# Fitting a minibinder to the charged loops of Asp3

How do you grip a protein surface where charges, flexible loops and exposed greasy side chains all sit close together? Water competes for every hydrogen bond, and burying a charge without a partner is costly. That is the problem posed by this site on the accessory Sec system protein Asp3 from Lachnospiraceae.

The target sequence: MTGEKWTIYWNEYSSDTYLYGSEIWYHGKTDVEFQNMLMPPGTVIKQWHSKTNYQAQRIEPALPMIDGESEYRVTVAIDCQEGEAWMVRLLFFDKYDVEAGSVIIREGVSVFQCPLKTYSYRMQLINGGMTRFHFHSIVIEEIEYEPEVEEETKRRWWKRKSGKKKASGKLDDKKSEKGMNPGKKDCK

The starting design, an 85-residue helical minibinder: DEEAIRRLRRALMKEARKHPGNQEIPNLILDFRDKFYEFMLDPNDRGVARELYRIAERLRRAMRRDEKAMRLIEEIMRILRRYLQ

In silico complex, binder last:
Amino acid sequence: MTGEKWTIYWNEYSSDTYLYGSEIWYHGKTDVEFQNMLMPPGTVIKQWHSKTNYQAQRIEPALPMIDGESEYRVTVAIDCQEGEAWMVRLLFFDKYDVEAGSVIIREGVSVFQCPLKTYSYRMQLINGGMTRFHFHSIVIEEIEYEPEVEEETKRRWWKRKSGKKKASGKLDDKKSEKGMNPGKKDCK
Amino acid sequence: DEEAIRRLRRALMKEARKHPGNQEIPNLILDFRDKFYEFMLDPNDRGVARELYRIAERLRRAMRRDEKAMRLIEEIMRILRRYLQ
């Protein structure tokens, strides 16, 4: 199986980096050392975007365009101390910039399905209890998938999201048909 | 026809990634995807089919300098013409 693969590096633009009380050493493109003894768990340390105002900023988006018809494998290369943790959160947005879903990744290799109505997304590195770590890369890989099973699942999801059912109030459960990827599945 | 259009749209998405600074292109491809799902629910709805075709026309204009994209879009439009009549 072959699909496109993108390697996401730290990059040096600080507007998306938590800088208060932080020390950062740029040992190279693939090794950025970060230390902050004061940041609480849950702090967003770094954020990457799938879209930018390229014409005004002349900066290409750090994240690749992804498609709700595909699954993606994420490989996170971060070195931290024993007992410390990180989380990687993906936030997905629809055409109107309304949040369409989220995924939290806590393992070095995880698989997620992009929400079907996604137009853009952000990727966030979240402090899970680290004070010092080395960031190397995050790799996103598109998985070519068997269409029969996934197509039927996507059609059922799409029909439910078309949602002309109006019973009173919000009656939809909080789970999609496929659910959020558990983040622990291997590529199939 | 459904599988063919879906396959062509996926190929078009791969071509669009060559133009990362132009947000219009990915938005149009995603608009096409959303309308295509609506089309699949009722392919005989000429209004939906015409909207889908209009999105393809906008993609053709936006990607006119990409020869491979032009071939993909024109094949999509060729297929869709059957539903406009």
């Amino acid at each position: 199986m072959t699909g496109e693969k993108w390697t996401i590096y730290w990059n040096e633009y600080s507007s998306d980096t938590y800088l208060y009380g932080s020390e950062i050493w740029y040992h190279g493109k693939t090794d950025v050392e970060f230390q902050n003894m004061l940041m609480p768990p849950g702090t967003v340390i770094k954020q990457w975007h799938s879209k930018t105002n390229y014409q005004a900023q002349r900066i290409e988006p750090a994240l690749p365009m992804i498609d709700g018809e595909s699954e993606y494998r994420v490989t996170v290369a971060i070195d931290c101390q024993e007992g410390e943790a990180w989380m990687v959160r993906l936030l997905f947005f629809d055409k109107y910039d309304v949040e369409a879903g989220s995924v939290i990744i806590r393992e070095g290799v995880s698989v997620f399905q992009c929400p079907l109505k996604t137009y853009s997304y952000r990727m966030q590195l979240i402090n899970g209890g680290m004070t010092r770590f080395h960031f190397h890369s995050i790799v996103i890989e598109e998985i070519e998938y068997e269409p029969e099973v996934e197509e039927e699942t996507k059609r059922r999801w799409w029909k439910r999201k078309s949602g002309k059912k109006k019973a009173s109030g919000k009656l939809d459960d909080k789970k999609s048909e496929k659910g959020m990827n558990p983040g622990k599945k291997d590529c199939k | 026809d459904e599988e063919a259009i879906r396959r062509l749209r996926r190929a078009l998405m791969k071509e669009a990634r060559k133009h990362p600074g132009n947000q219009e292109i990915p938005n149009l491809i995603l608009d096409f995807r959303d309308k295509f799902y609506e089309f699949m629910l009722d392919p005989n709805d000429r209004g939906v089919a015409r909207e889908l075709y209009r999105i393809a026309e906008r993609l053709r204009r936006a990607m006119r300098r990409d020869e491979k994209a032009m071939r993909l879009i024109e094949e999509i439009m060729r297929i869709l013409r059957r539903y406009l009549q």

All structures here are models, so read every effect on binding as a prediction rather than a measurement.

At the start, binder helix 1 offers R9, R10, K14 and R17 to acidic residues on the target, while its M13 lies against target M65 and D67. Helix 2 runs past target M65, K95, L116 and Y119. In each round, a script alters the best design so far, and the variant is compared with that design.

## Round 1: L30N

For the L30N variant, predicted affinity for the target rises relative to the starting design. In binder helix 2, L30 rests against target Y119 and hydrogen-bonds to it through the backbone. The smaller, polar N30 stays against the tyrosine without that bond, and binder R33 gains a contact with target K117.

These contacts do not readily explain the gain, though they show that touching Y119 does not require a leucine. L30N is carried forward.

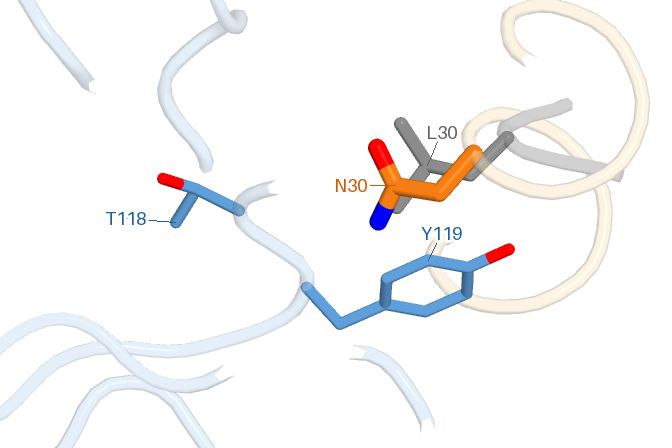
L30N beside target T118 and Y119, with the old side chain in gray, the new one in orange and target residues in blue. Only one of the repeated predictions is pictured each time, with dashes for its possible hydrogen bonds; a bond that most other predictions lack is treated as absent in the text.

## Round 2: I29F

Predicted binding under I29F is preserved. I29, in helix 2, has no consistent partner on the target at this stage, whereas the larger phenylalanine reaches target M65. Elsewhere, binder R6 forms a salt bridge with target E151, and binder R33 loses its contact with K117.

Aromatic rings generally sit well against methionine, but here the gains and losses may cancel. The design keeps I29.

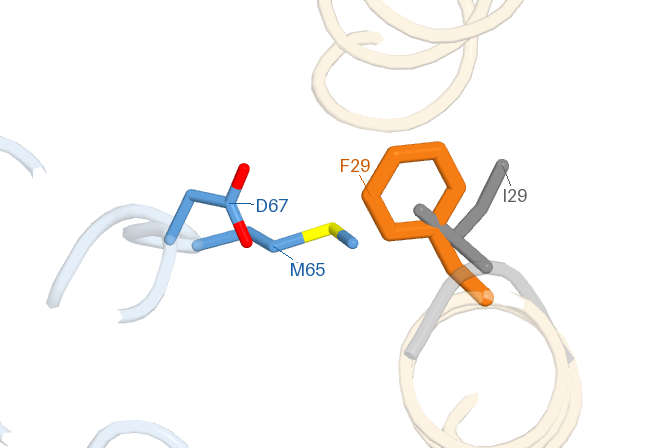
I29F with target M65 and D67.

## Round 3: P26K

Introduced into the binder, P26K gives a predicted affinity that is greatly improved. P26 sits early in helix 2, against target M65. Lysine keeps that contact and adds a hydrogen bond to the backbone of target S50. The binder also settles into a different position, with its Y37 against target E69.

Lysine plausibly suits this spot because its hydrocarbon stem can lie along the methionine while its amine reaches a loop carbonyl. Proline has neither that reach nor a hydrogen to donate. P26K joins L30N in the best design so far.

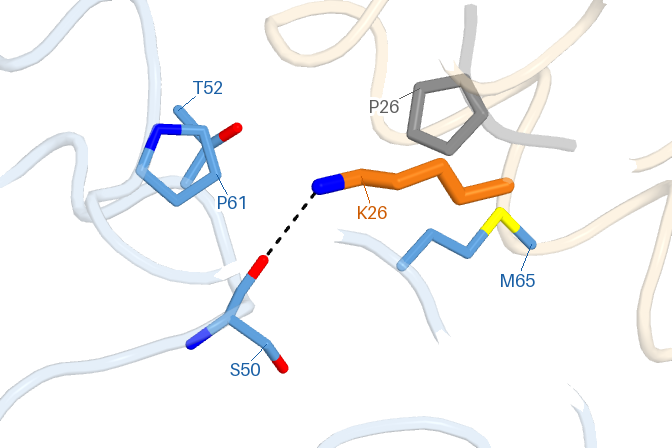
P26K with target S50, T52, P61 and M65.

## Round 4: P20A and D31S

With P20A and D31S together, predicted affinity falls sharply. Before the changes, P20, in the loop after binder helix 1, touches target E60. D31, in helix 2, forms a salt bridge with target K95 and hydrogen-bonds to Y119 through both side chain and backbone. The variant cannot be placed reliably on the target, so its contacts are unknown.

Serine lacks the charge to pair with K95, and alanine may loosen a loop that proline stiffens. Either could be responsible, and both changes are dropped.

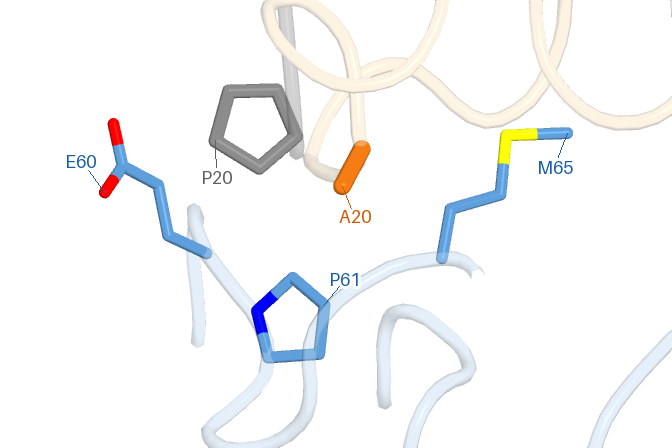
P20A near target E60, P61 and M65, with the variant laid onto the earlier design's pose.

## Round 5: E3M

Under E3M, modeled binding holds steady. Position 3 lies at the start of helix 1, and neither glutamate nor methionine keeps a lasting contact with the target. A hydrophobic side chain presumably has little to offer without a surface to cover. E3 stays.

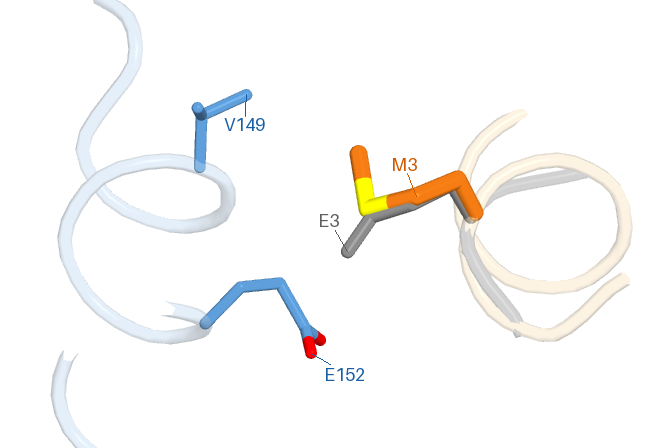
E3M near target V149 and E152, with the old binder laid onto the new pose.

## Round 6: E2R

One position earlier, E2R gives an expected affinity that is conserved. Reversing the charge might seem useful against a target with so many acidic residues, but R2, like E2, finds no regular partner. Extra positive charge at this tip of helix 1 appears to do little, and the change is not kept.

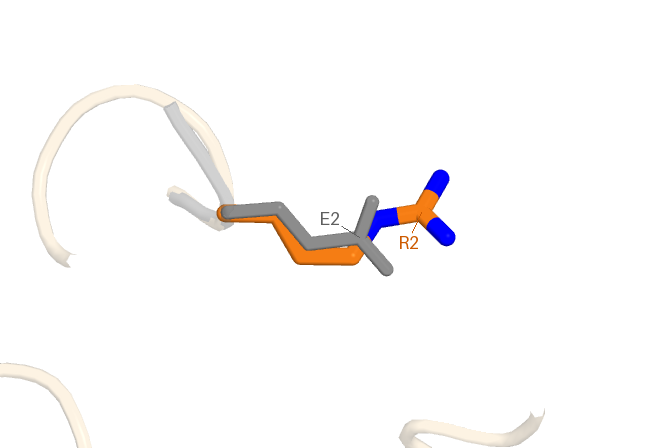
E2R, with the old binder laid onto the new pose and no target residue close enough to draw.

## Round 7: R7Q

For the R7Q variant, computed affinity stays level with the best design so far. Unlike its helix 1 neighbors R9 and R10, R7 does not consistently engage the target, and neither does glutamine. Removing this charge therefore breaks no salt bridge across the interface, which probably explains the tolerance. The design retains R7.

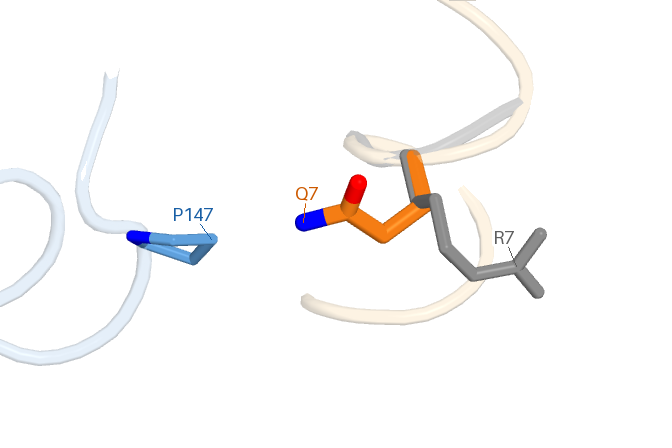
R7Q near target P147, with the old binder laid onto the new pose.

## Round 8: A4F

Binding under A4F is predicted to be maintained. Neither the small alanine nor the bulky ring makes a stable target contact from this position in helix 1. The binder does move, bringing its K14 against target E4 and taking its Y37 away from target E69. That exchange brings no apparent advantage, so A4 remains.

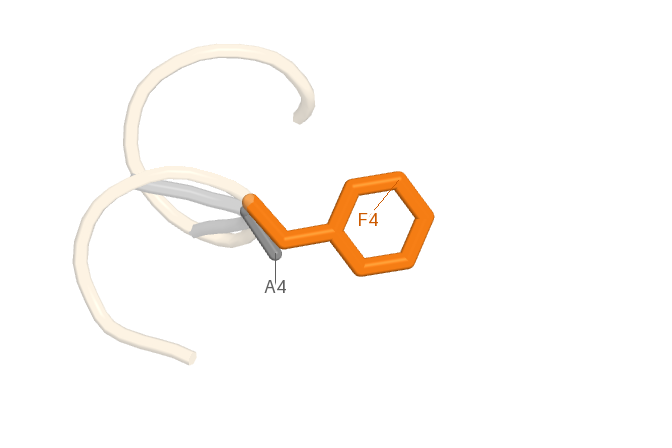
A4F, with the old binder laid onto the new pose and no target residue within drawing range.

## Round 9: R17V

R17V gives a predicted affinity that is compromised. From helix 1, R17 forms salt bridges with target E4 and E142, lies against W6, and hydrogen-bonds to Y72 and the backbone of M65. Valine keeps only the W6 contact. The binder repositions and its M13 meets target I66.

Arginine's flat, charged tip can serve several polar partners while the side chain covers an aromatic ring. A short hydrocarbon can do only the covering, which likely accounts for the loss. R17 stays.

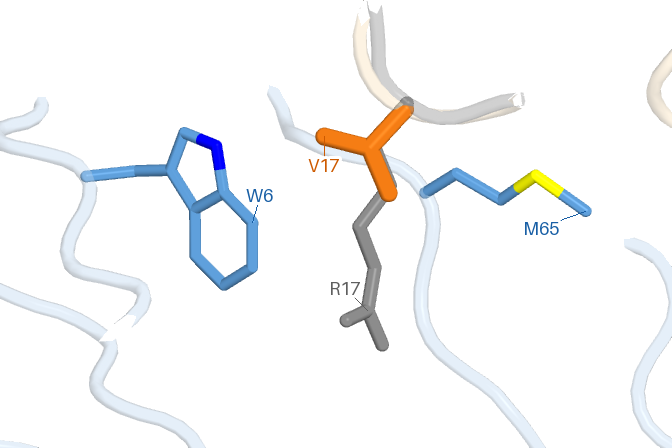
R17V with target W6 and M65, the old binder laid onto the new pose.

## Round 10: Q23E and L84M

For the variant carrying Q23E and L84M, predicted affinity rises. Q23, at the start of helix 2, touches target K51 and hydrogen-bonds to the backbone of T52. Glutamate keeps these interactions, lies closer along T52 and also hydrogen-bonds to its side chain. Position 84, in helix 4, has no persistent target contact as either leucine or methionine.

As the binder adjusts, its P20 leaves target E60, and its E3 comes near the like-charged target E151. A carboxylate is a good acceptor for a threonine hydroxyl, so Q23E is a plausible source of the gain, but neither change is tested alone. Both are carried forward.

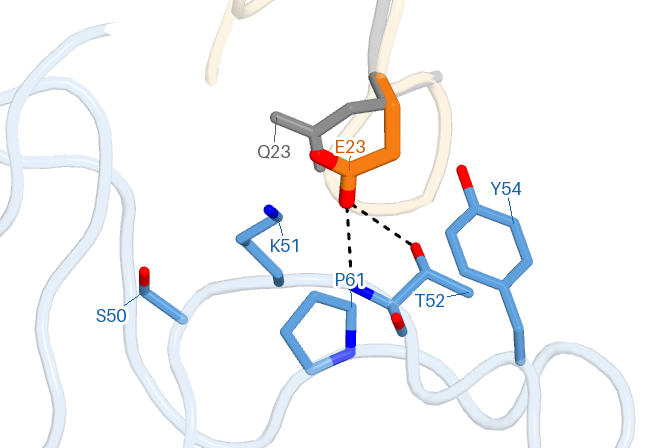
Q23E with target S50, K51, T52, Y54 and P61, the old binder laid onto the new pose.

## Round 11: M13L and N30F

Predicted binding under M13L and N30F is essentially unchanged. In helix 1, M13 touches target M65 and D67, while leucine touches only D67. In helix 2, F30 keeps the Y119 contact of N30 and extends to M65. The binder shifts, and its E2 and R6 form salt bridges with target R155 and E151, respectively.

The phenylalanine may simply take over the coverage of M65 that position 13 gives up. The result also cautions against reading round 1 as a demand for polarity at position 30. Neither change is adopted.

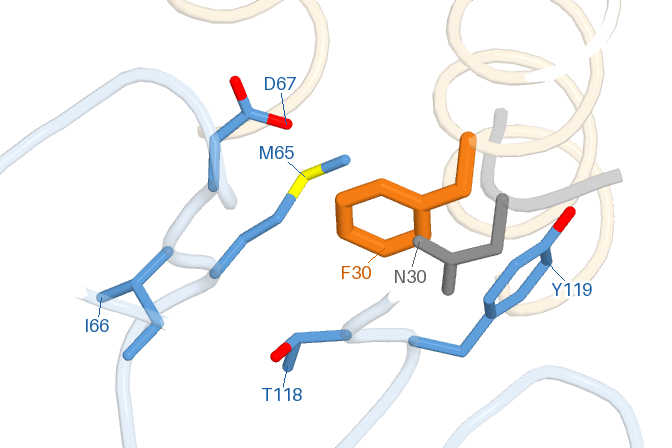
N30F with target M65, I66, D67, T118 and Y119.

## Round 12: K35E and Y37P

Introduced together, K35E and Y37P give a predicted affinity that is severely reduced. Both positions are in helix 2. K35 has no regular target partner, while Y37 by now rests against target L116 and W157. The variant yields no trustworthy bound arrangement.

Proline removes the aromatic ring and a backbone hydrogen bond donor well inside the helix, so it could disturb the whole binding face. That is a reasonable suspicion, although the charge reversal at position 35 may contribute too. Both changes are discarded.

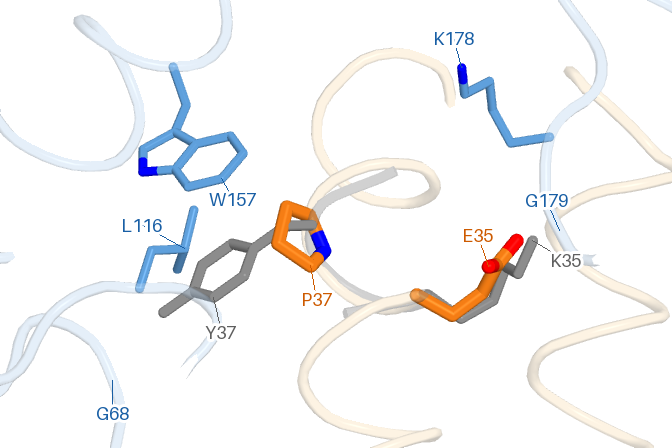
Y37P and K35E near target G68, L116, W157, K178 and G179, with the variant laid onto the earlier design's pose.

## Round 13: R10I and E23K

For the R10I and E23K variant, computed affinity falls steeply. In the best design so far, R10 in helix 1 forms a salt bridge with target E150, and E23 holds the target loop at K51 and T52. After the changes, the binder's placement is too uncertain to read contacts from.

Isoleucine cannot form the salt bridge. Lysine at position 23 cannot accept the glutamate's hydrogen bonds, and would bring positive charge toward target K51. Their shares of the loss cannot be separated, and neither is kept.

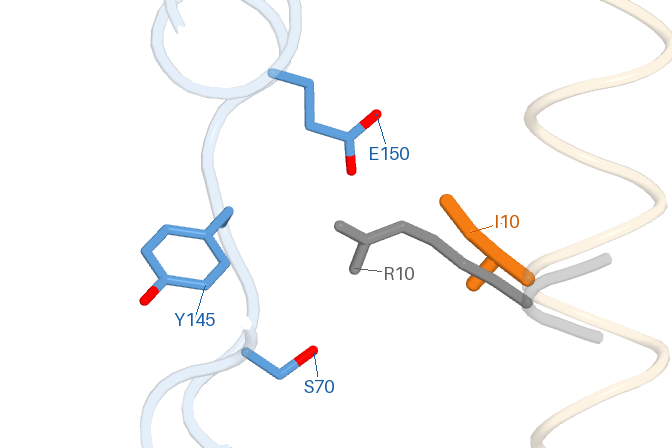
R10I near target S70, Y145 and E150, with the variant laid onto the earlier design's pose.

## Round 14: L41A

Modeled binding under L41A is preserved. L41, toward the end of helix 2, only grazes target K161 and S162. Alanine gives up that touch, and the binder changes position. Such a glancing contact at the rim seems to contribute little, but trimming it offers no benefit either, so L41 stays.

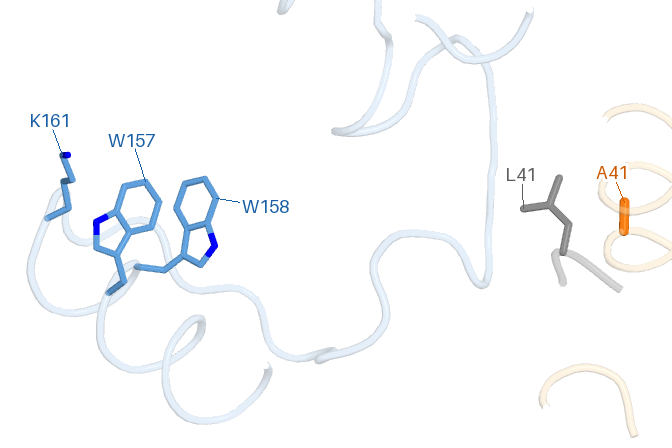
L41A with target W157, W158 and K161.

## Round 15: R17M and Y37M

R17M with Y37M gives a predicted affinity that is weakened. M17 lies along target M65, I66 and D67, abandoning the arginine's polar network and its contact with W6. M37 keeps target L116 and touches E69, but loses W157. Binder K14 picks up a salt bridge with target E142.

Methionine is long, yet like valine it cannot pair with the target's glutamates. The result thus fits round 9, although losing the tyrosine ring may also matter. Both changes are set aside.

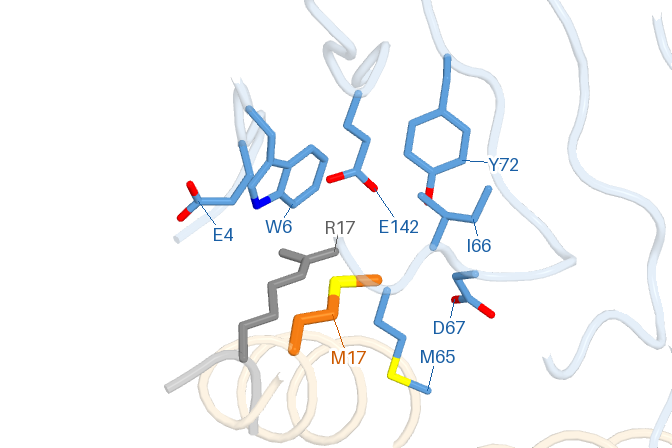
R17M with target E4, W6, M65, I66, D67, Y72 and E142.

## What this target wants

The best design overall carries Q23E, P26K, L30N and L84M. It has a confidently modeled interface and is predicted to bind far better than the start.

Its sequence: DEEAIRRLRRALMKEARKHPGNEEIKNLINDFRDKFYEFMLDPNDRGVARELYRIAERLRRAMRRDEKAMRLIEEIMRILRRYMQ

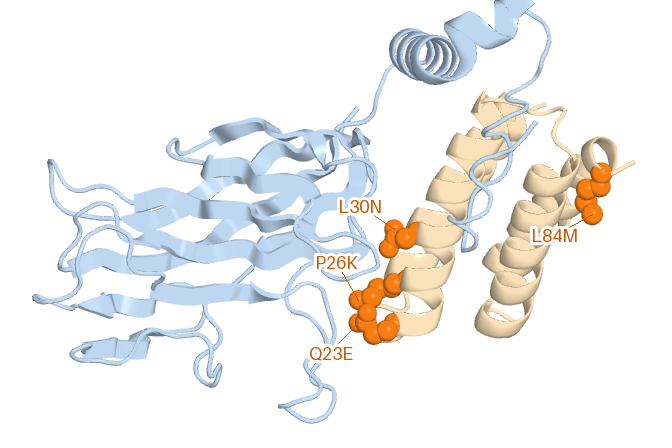
The final complex, with the target in pale blue, the binder in pale orange and side chains that differ from the start as orange spheres.

On helix 1, the predictions favor arginine at position 17, where it links target E4, E142, W6, Y72 and the M65 backbone. Binder R9, R10 and K14 pair with target D67, E150 and E144, respectively, though none is tested alone.

On helix 2, the clearest preference is for lysine at position 26, long enough to lie along target M65 and donate a hydrogen bond to the S50 backbone. Paired changes give more tentative support to an acceptor such as glutamate at 23 for target T52, an acid at 31 for K95 and Y119, and an aromatic ring at 37 for L116 and W157. Asparagine is favored over leucine at 30, for unclear reasons. Binder M13 and I29 also cover target M65, while R33 hydrogen-bonds to the backbone of target L116 and T118, and D34 to Y119.

The changes tried at binder positions 2, 3, 4, 7 and 41 make little predicted difference, and neither does extra bulk at 29. The models argue against hydrophobic replacements for R17 and, less directly, against proline at 37, positive charge at 23, or stripping the charge from 10 or 31. Above all, they favor side chains that lie against the target and also bring a polar group to a matching partner.